# An antibody Fv at the surface of KhpA

The starting design is an antibody Fv modelled against the bacterial RNA-binding protein KhpA, with both variable domains, VH and VL, touching the target.

Target: MATEKDQAFLEFVVKELVDNPKDVKVVRAVDEMGVLLTLDISAEDMGKIIGRQGNTAKAIRTLLRVVGMKNNARVNLKINEPEGGKGPASRSVDEAMEDLKV

Starting design: VH: EVQLVQSGAEVKKPGASVKVSCKASGYTFTIHPMHWVRQAPGQGLEWIGGIDPSRGRIIYRRKFQGRVTMTADTSTSTVYMELSSLRSEDTAVYYCARELLYFPAYWGQGTLVTVSS VL: DVQVTQSPSSLSASVGDRVTITCRSSQSAEAILGNNVLSWYLHKPGKAPQLLIYEASTRASGVPDRFSGSGSGTDFTLTISSLQPEDFATYYCMQEHKGRRTFGQGTKVEIK

This is the structural model for those sequences.
Amino acid sequence: MATEKDQAFLEFVVKELVDNPKDVKVVRAVDEMGVLLTLDISAEDMGKIIGRQGNTAKAIRTLLRVVGMKNNARVNLKINEPEGGKGPASRSVDEAMEDLKV
Amino acid sequence: EVQLVQSGAEVKKPGASVKVSCKASGYTFTIHPMHWVRQAPGQGLEWIGGIDPSRGRIIYRRKFQGRVTMTADTSTSTVYMELSSLRSEDTAVYYCARELLYFPAYWGQGTLVTVSS
Amino acid sequence: DVQVTQSPSSLSASVGDRVTITCRSSQSAEAILGNNVLSWYLHKPGKAPQLLIYEASTRASGVPDRFSGSGSGTDFTLTISSLQPEDFATYYCMQEHKGRRTFGQGTKVEIK
């Protein structure tokens, strides 16, 4: 099955921003409330995707919503914790930023 | 279609434990976290905790830390919540709910747990 | 723990009324993605809760247009523009903070 435009866009942008593009994985799920894209990346790349004050992640989310609107879909982004990380279930991006604090 | 089917009602004595199951279908079990929420008679909704089956990550409301255990069995697409050292105030309807964007969104039918002497 | 307080605790209203419920939190609901991690639920006795609004202002699928959410940070509002007979229920807001979810105490909307 061909990759959907929303998923393809996210994969392209993220792979260009990270040092470990082969570790970039996007899982797409669709339900009554729209499209959910769940992003996995390597732990060392998390800071690159979130950016200072989350500005990179916010920009990616904004662009994904525009891509969704072009295709009459609500596209939601979730960024998973890196493998081996410790933290609560059902984490928000704020929780991921706290784990990465330097 | 997302469906969550919970185990049946339970009657327990104070000091016992209860284990409620929640079998999920209609989606890929490991993609979405599962939450547990209860409502005691005459009270509001209370979040108990949540589990991410893909990463095995769990968080409990601090009030329940030490008394609650959540587990997931990916082979059966089932989440469990066990509450120990039961008290009469633990009498409630217990719900499992699959997450949508950080929040419980698709709910099971509820399981009444009654704790009485 | 985060404290989430709804106002009012109860209200009486008639079909057709505009109803406004507020939710105030001791901690900002704004996440790093710029979204507000705050939701609203409708709950009737004997039924599971129903998600109405998520991310402060986004209507869940199948939820009528008369329901709207607004606000940011620590102060949020659920508005029902024209109350219908099926809307008499208890309403809850819920916030996520550091992995933990907190419901408000609830607002009971009763028929006048």

Numbering is sequential along each chain. Binder residues carry a VH or VL prefix, and unprefixed residues belong to KhpA.

CDR-H3 meets D31, M33 and N76, while CDR-H2 forms salt bridges with D40 and E81. CDR-L2 lies against E32 and M33, and CDR-L1 touches both the helix bearing R61 and the target's C-terminal tail. All structures and outcomes here are computed predictions about the interface, not measurements. Each variant is built on the baseline, the best design so far, and compared with it.

## CDR-H2 and CDR-L2

The first replacement is I to L at VH position 58, and the resulting binder is predicted to be about as tight as the baseline. Isoleucine grazes G87 and P88, and leucine grazes P88 and A89. So marginal a contact probably cannot distinguish the two isomers. Isoleucine stays.

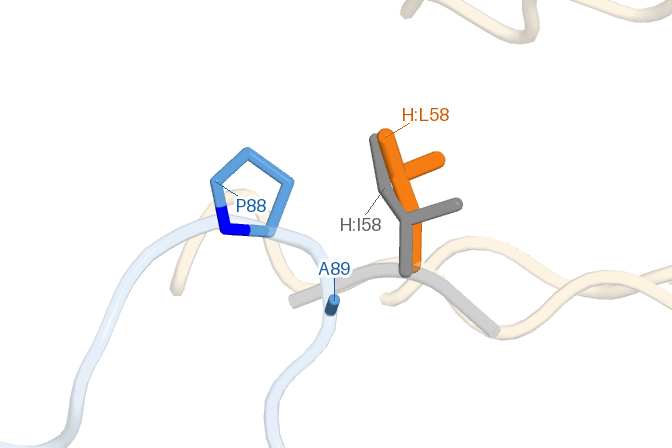
I to L at VH position 58 near P88 and A89, with the old side chain gray, the new one orange and target residues blue. These views use one predicted model apiece and draw its polar contacts as dashes; only those that persist from model to model count as bonds in the text.

Modelled affinity after I to V at VH position 58, together with S to W at VL position 61, stands level with that of the baseline. Valine makes no lasting contact. Tryptophan rests against E32 but gives up serine's hydrogen bond to that residue's backbone and its contact with M33. The pose shifts, and VH R55 loses its salt bridge to D40. The contacts do not show what offsets these losses, and neither replacement is kept.

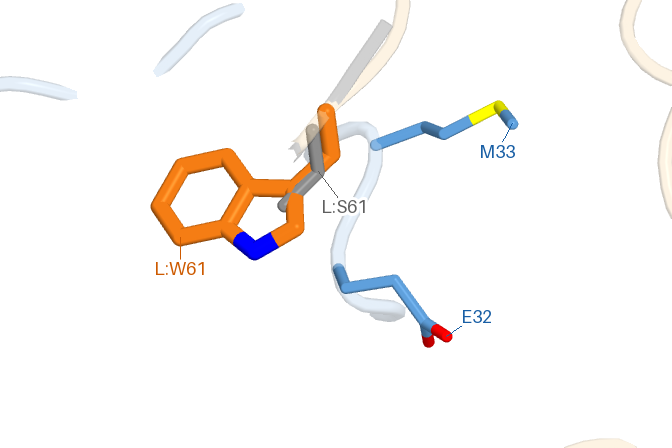
S to W at VL position 61, beside E32 and M33.

## CDR-L1 and the target helices

The variant with N to T at VL position 35 is predicted to bind about as strongly as the baseline. Both side chains lie against R61. As the pose shifts, VH R98 trades its salt bridge with D31 for one with E32, and hydrogen bonds are exchanged elsewhere, apparently to little net effect. Asparagine stays.

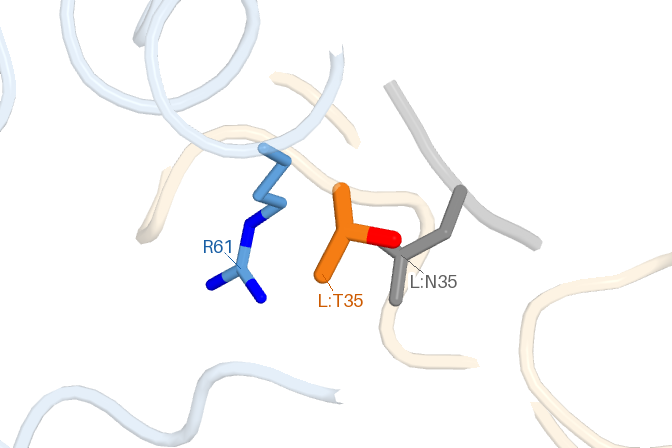
N to T at VL position 35, beside R61.

With I to M at VL position 32 and R to F at VL position 101, binding is expected to decrease relative to the baseline. Isoleucine touches G54 and the tail residues V93, D94 and M97, whereas methionine, in a shifted pose, meets I50. Phenylalanine loses arginine's faint contact with A89, and VH I59 leaves P88. Either replacement could be responsible, and both are dropped.

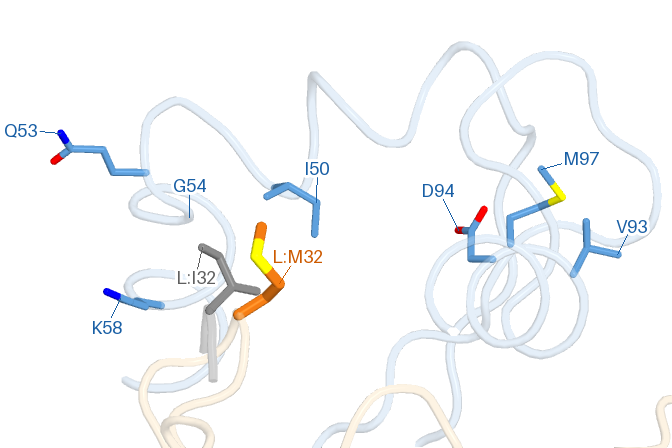
I to M at VL position 32, with I50, G54, V93, D94 and M97.

With L to F at VL position 33, the binder is predicted to outbind the baseline by a large margin. Leucine lies against A57, R61 and V93. Phenylalanine instead settles among M46, I50 and I79, while its backbone hydrogen-bonds to R61. The larger, flat ring plausibly suits this hydrophobic patch, shielding it from water.

The whole pose also moves: VH L101 and VH Y102 reach K78, while some tail contacts lapse. A single replacement can thus rearrange contacts on the other chain. This variant becomes the baseline.

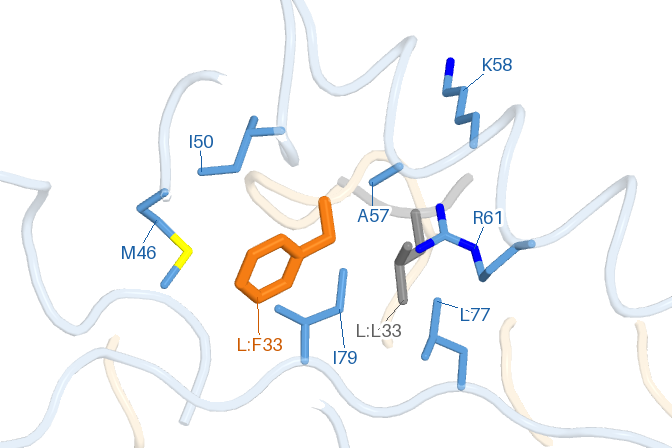
L to F at VL position 33, among M46, I50, A57, R61 and I79.

## The target strands and the D31–M33 loop

Next comes L to F at VH position 100, which gives a tighter predicted binder than the baseline. Phenylalanine keeps leucine's contact with M33 and extends to N76, and VH Y106 gains contact with E32. Aromatic rings pair well with methionine, and the broader coverage may explain the gain. The replacement is carried forward.

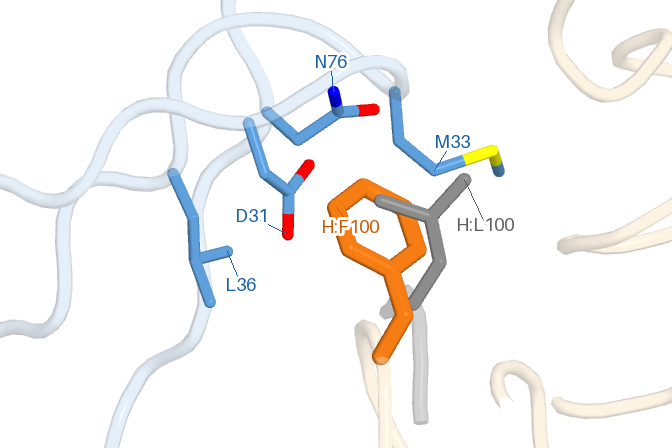
L to F at VH position 100, with D31, M33, L36 and N76.

Computed affinity after I to N at VH position 31 is level with that of the baseline. Isoleucine leans on V27, which the polar asparagine only brushes, suggesting that this hydrophobic contact contributes little. Isoleucine stays.

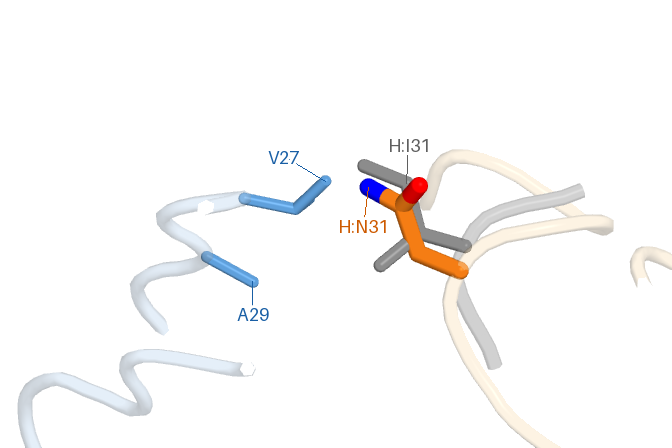
I to N at VH position 31, near V27 and A29.

The variant combining E to Q at VH position 99 with S to H at VL position 61 is predicted to bind more strongly than the baseline. Neutral glutamine gives up glutamate's salt bridge to K78. Histidine preserves the hydrogen bond to the E32 backbone and the contact with M33, both of which tryptophan lost earlier, and adds packing against E32. Elsewhere, VH I31 gains A29 and VH L101 gains L36. The added packing may outweigh the lost ion pair, but neither replacement can be credited alone. Both enter the baseline.

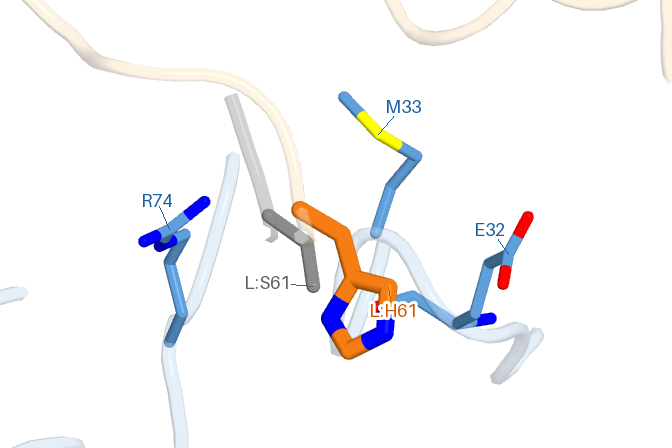
S to H at VL position 61, with E32, M33 and R74.

## CDR-H1 and the edge of CDR-L1

When I to N at VH position 31 is made on this baseline, binding is expected to stay level. Isoleucine now rests on A29, while asparagine, in a shifted pose, skims V27 and A29. The same result in two backgrounds points to a tolerant position. The baseline is unchanged.

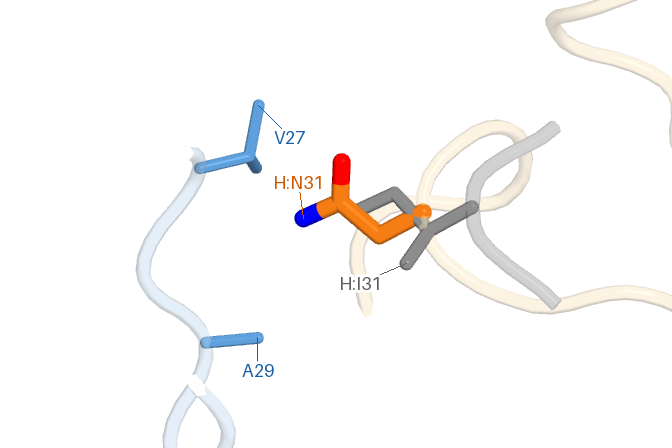
I to N at VH position 31, shown with V27 and A29.

With A to N at VL position 31, predicted binding tracks the baseline closely. Alanine has no stable contact, and asparagine only just reaches K101 in the tail. VL N35 gains a hydrogen bond to R61 without evident benefit, and alanine stays.

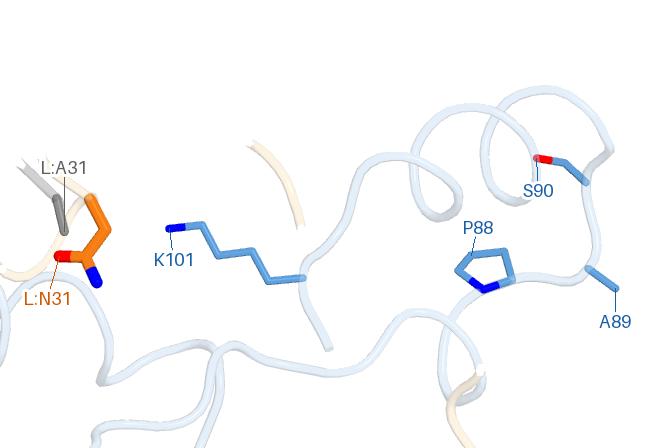
A to N at VL position 31, with P88, A89, S90 and K101.

## Around K78, D40 and R61

Replacing L with Q at VH position 101 yields a binder modelled to be about as tight as the baseline. Glutamine retains contact with L36 and K78, loses N76, and hydrogen-bonds to the L77 backbone. That bond may just repay the lost packing and the cost of stripping water from an amide. Leucine stays.

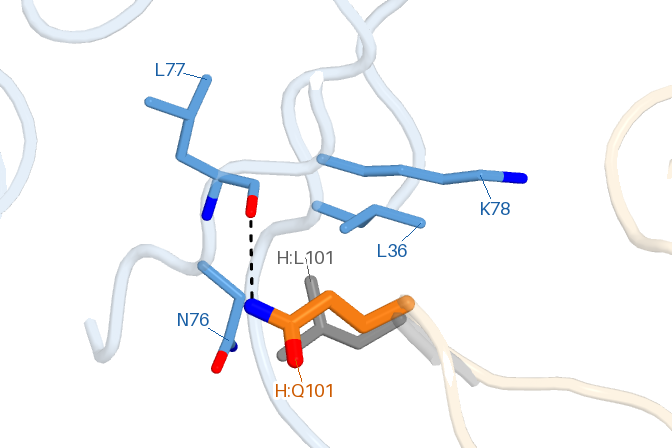
L to Q at VH position 101, with L36, N76, L77 and K78.

Predicted affinity after R to K at VH position 55 stands level with that of the baseline. The shorter lysine keeps the charge but loses the salt bridge, making only glancing contact with D40 and N80. Either the bridge is worth little, or a new hydrogen bond from VH Y106 to the M33 backbone may compensate. Arginine is retained.

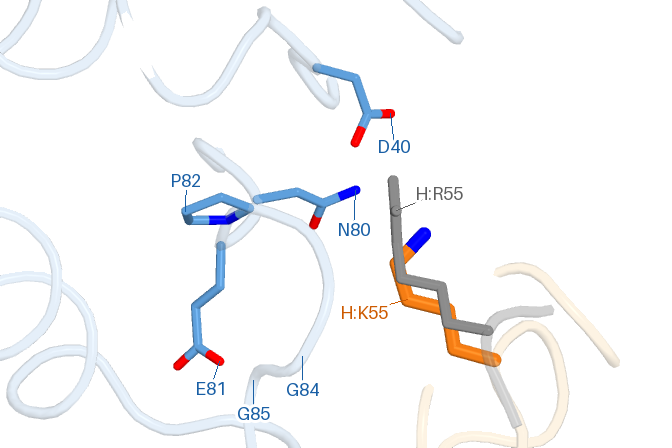
R to K at VH position 55, near D40, N80 and E81.

The variant with N to V at VL position 35 is computed to bind about as strongly as the baseline. Valine still lies against R61, while the pose shifts and VH R57 pairs with E81. Since asparagine, threonine and valine fare alike, polarity seems unimportant here. Asparagine stays.

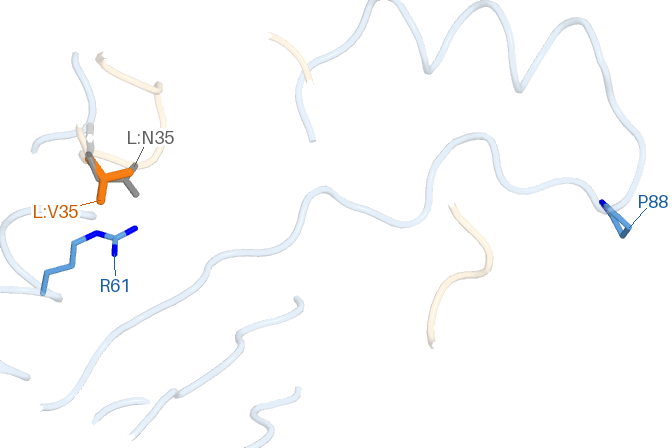
N to V at VL position 35, with R61 and P88.

Once Y to A at VH position 102 is combined with N to Q at VL position 35, binding is expected to fall below the baseline. Tyrosine lies along K78 and hydrogen-bonds to the I79 backbone, and alanine does neither. Glutamine maintains contact with R61 as the pose shifts. The missing tyrosine is the likelier cause, although this pair does not isolate it. Neither replacement is kept.

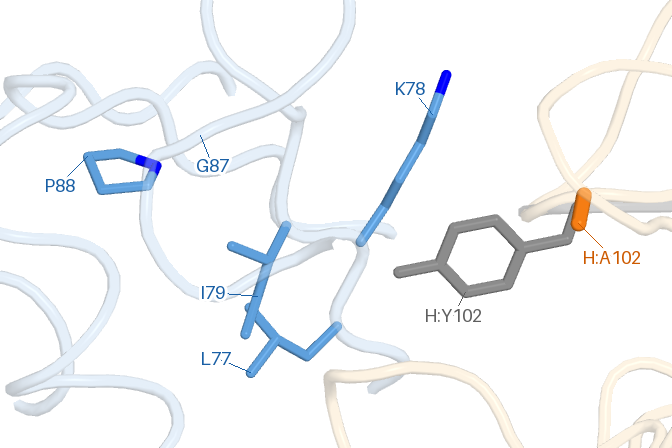
Y to A at VH position 102, beside L77, K78 and I79.

With Y to L at VH position 102 and G to Y at VL position 34, the binder is predicted to underperform the baseline. Leucine makes no lasting contact. Where glycine only skirted G54, K58 and R61, the new tyrosine meets R61, K78 and L100 and takes over the hydrogen bond to the I79 backbone. However, the pose shifts, separating VL F33 from M46, VL I32 from I50 and VH L101 from L36. Recovering the bond from another loop appears to come at the expense of hydrophobic packing, though the two effects cannot be separated. Both replacements are dropped.

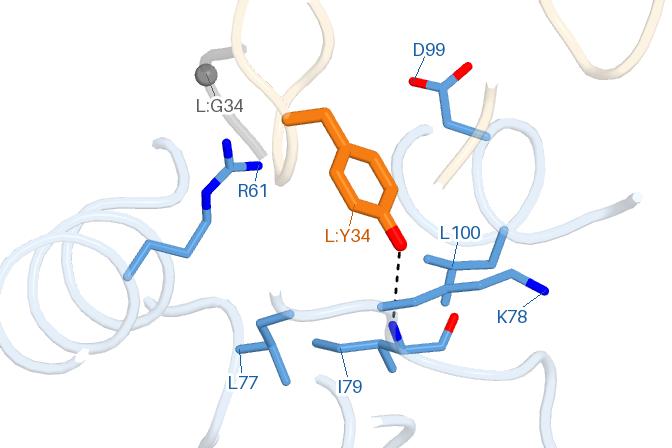
G to Y at VL position 34, with the old binder laid onto the new pose near R61, K78, I79 and L100.

## What KhpA asks of a binder

The best design carries L to F at VL position 33, L to F at VH position 100, E to Q at VH position 99 and S to H at VL position 61. It is predicted to bind far better than the starting design, and its interface is modelled with confidence.

Best design: VH: EVQLVQSGAEVKKPGASVKVSCKASGYTFTIHPMHWVRQAPGQGLEWIGGIDPSRGRIIYRRKFQGRVTMTADTSTSTVYMELSSLRSEDTAVYYCARQFLYFPAYWGQGTLVTVSS VL: DVQVTQSPSSLSASVGDRVTITCRSSQSAEAIFGNNVLSWYLHKPGKAPQLLIYEASTRAHGVPDRFSGSGSGTDFTLTISSLQPEDFATYYCMQEHKGRRTFGQGTKVEIK

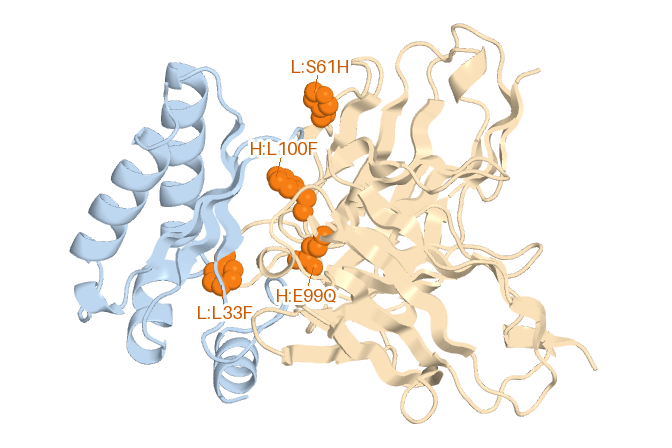
The whole complex, with KhpA pale blue, the binder pale orange and side chains that differ from the start as orange spheres.

The predictions favor aromatic side chains at the heart of the interface: VL F33 against M46, I50 and I79, and VH F100 across D31, M33, L36 and N76. On the evidence of paired replacements, they also favor keeping VH Y102, which combines packing along K78 with a hydrogen bond to the I79 backbone, and adopting VL H61 at E32 and M33 together with VH Q99. VH R98 and VH Y106 supply a positive charge and a hydrogen bond to D31, although neither is varied.

VH positions 31, 55, 58 and 101 and VL position 31 tolerate the alternatives tried, and VL position 35 accepts threonine or valine. The predictions disfavor the combinations that remove VH Y102, as well as VL M32 paired with VL F101. Overall, they favor fuller packing against the target's hydrophobic surfaces and give no reason to sacrifice it for an extra hydrogen bond or salt bridge.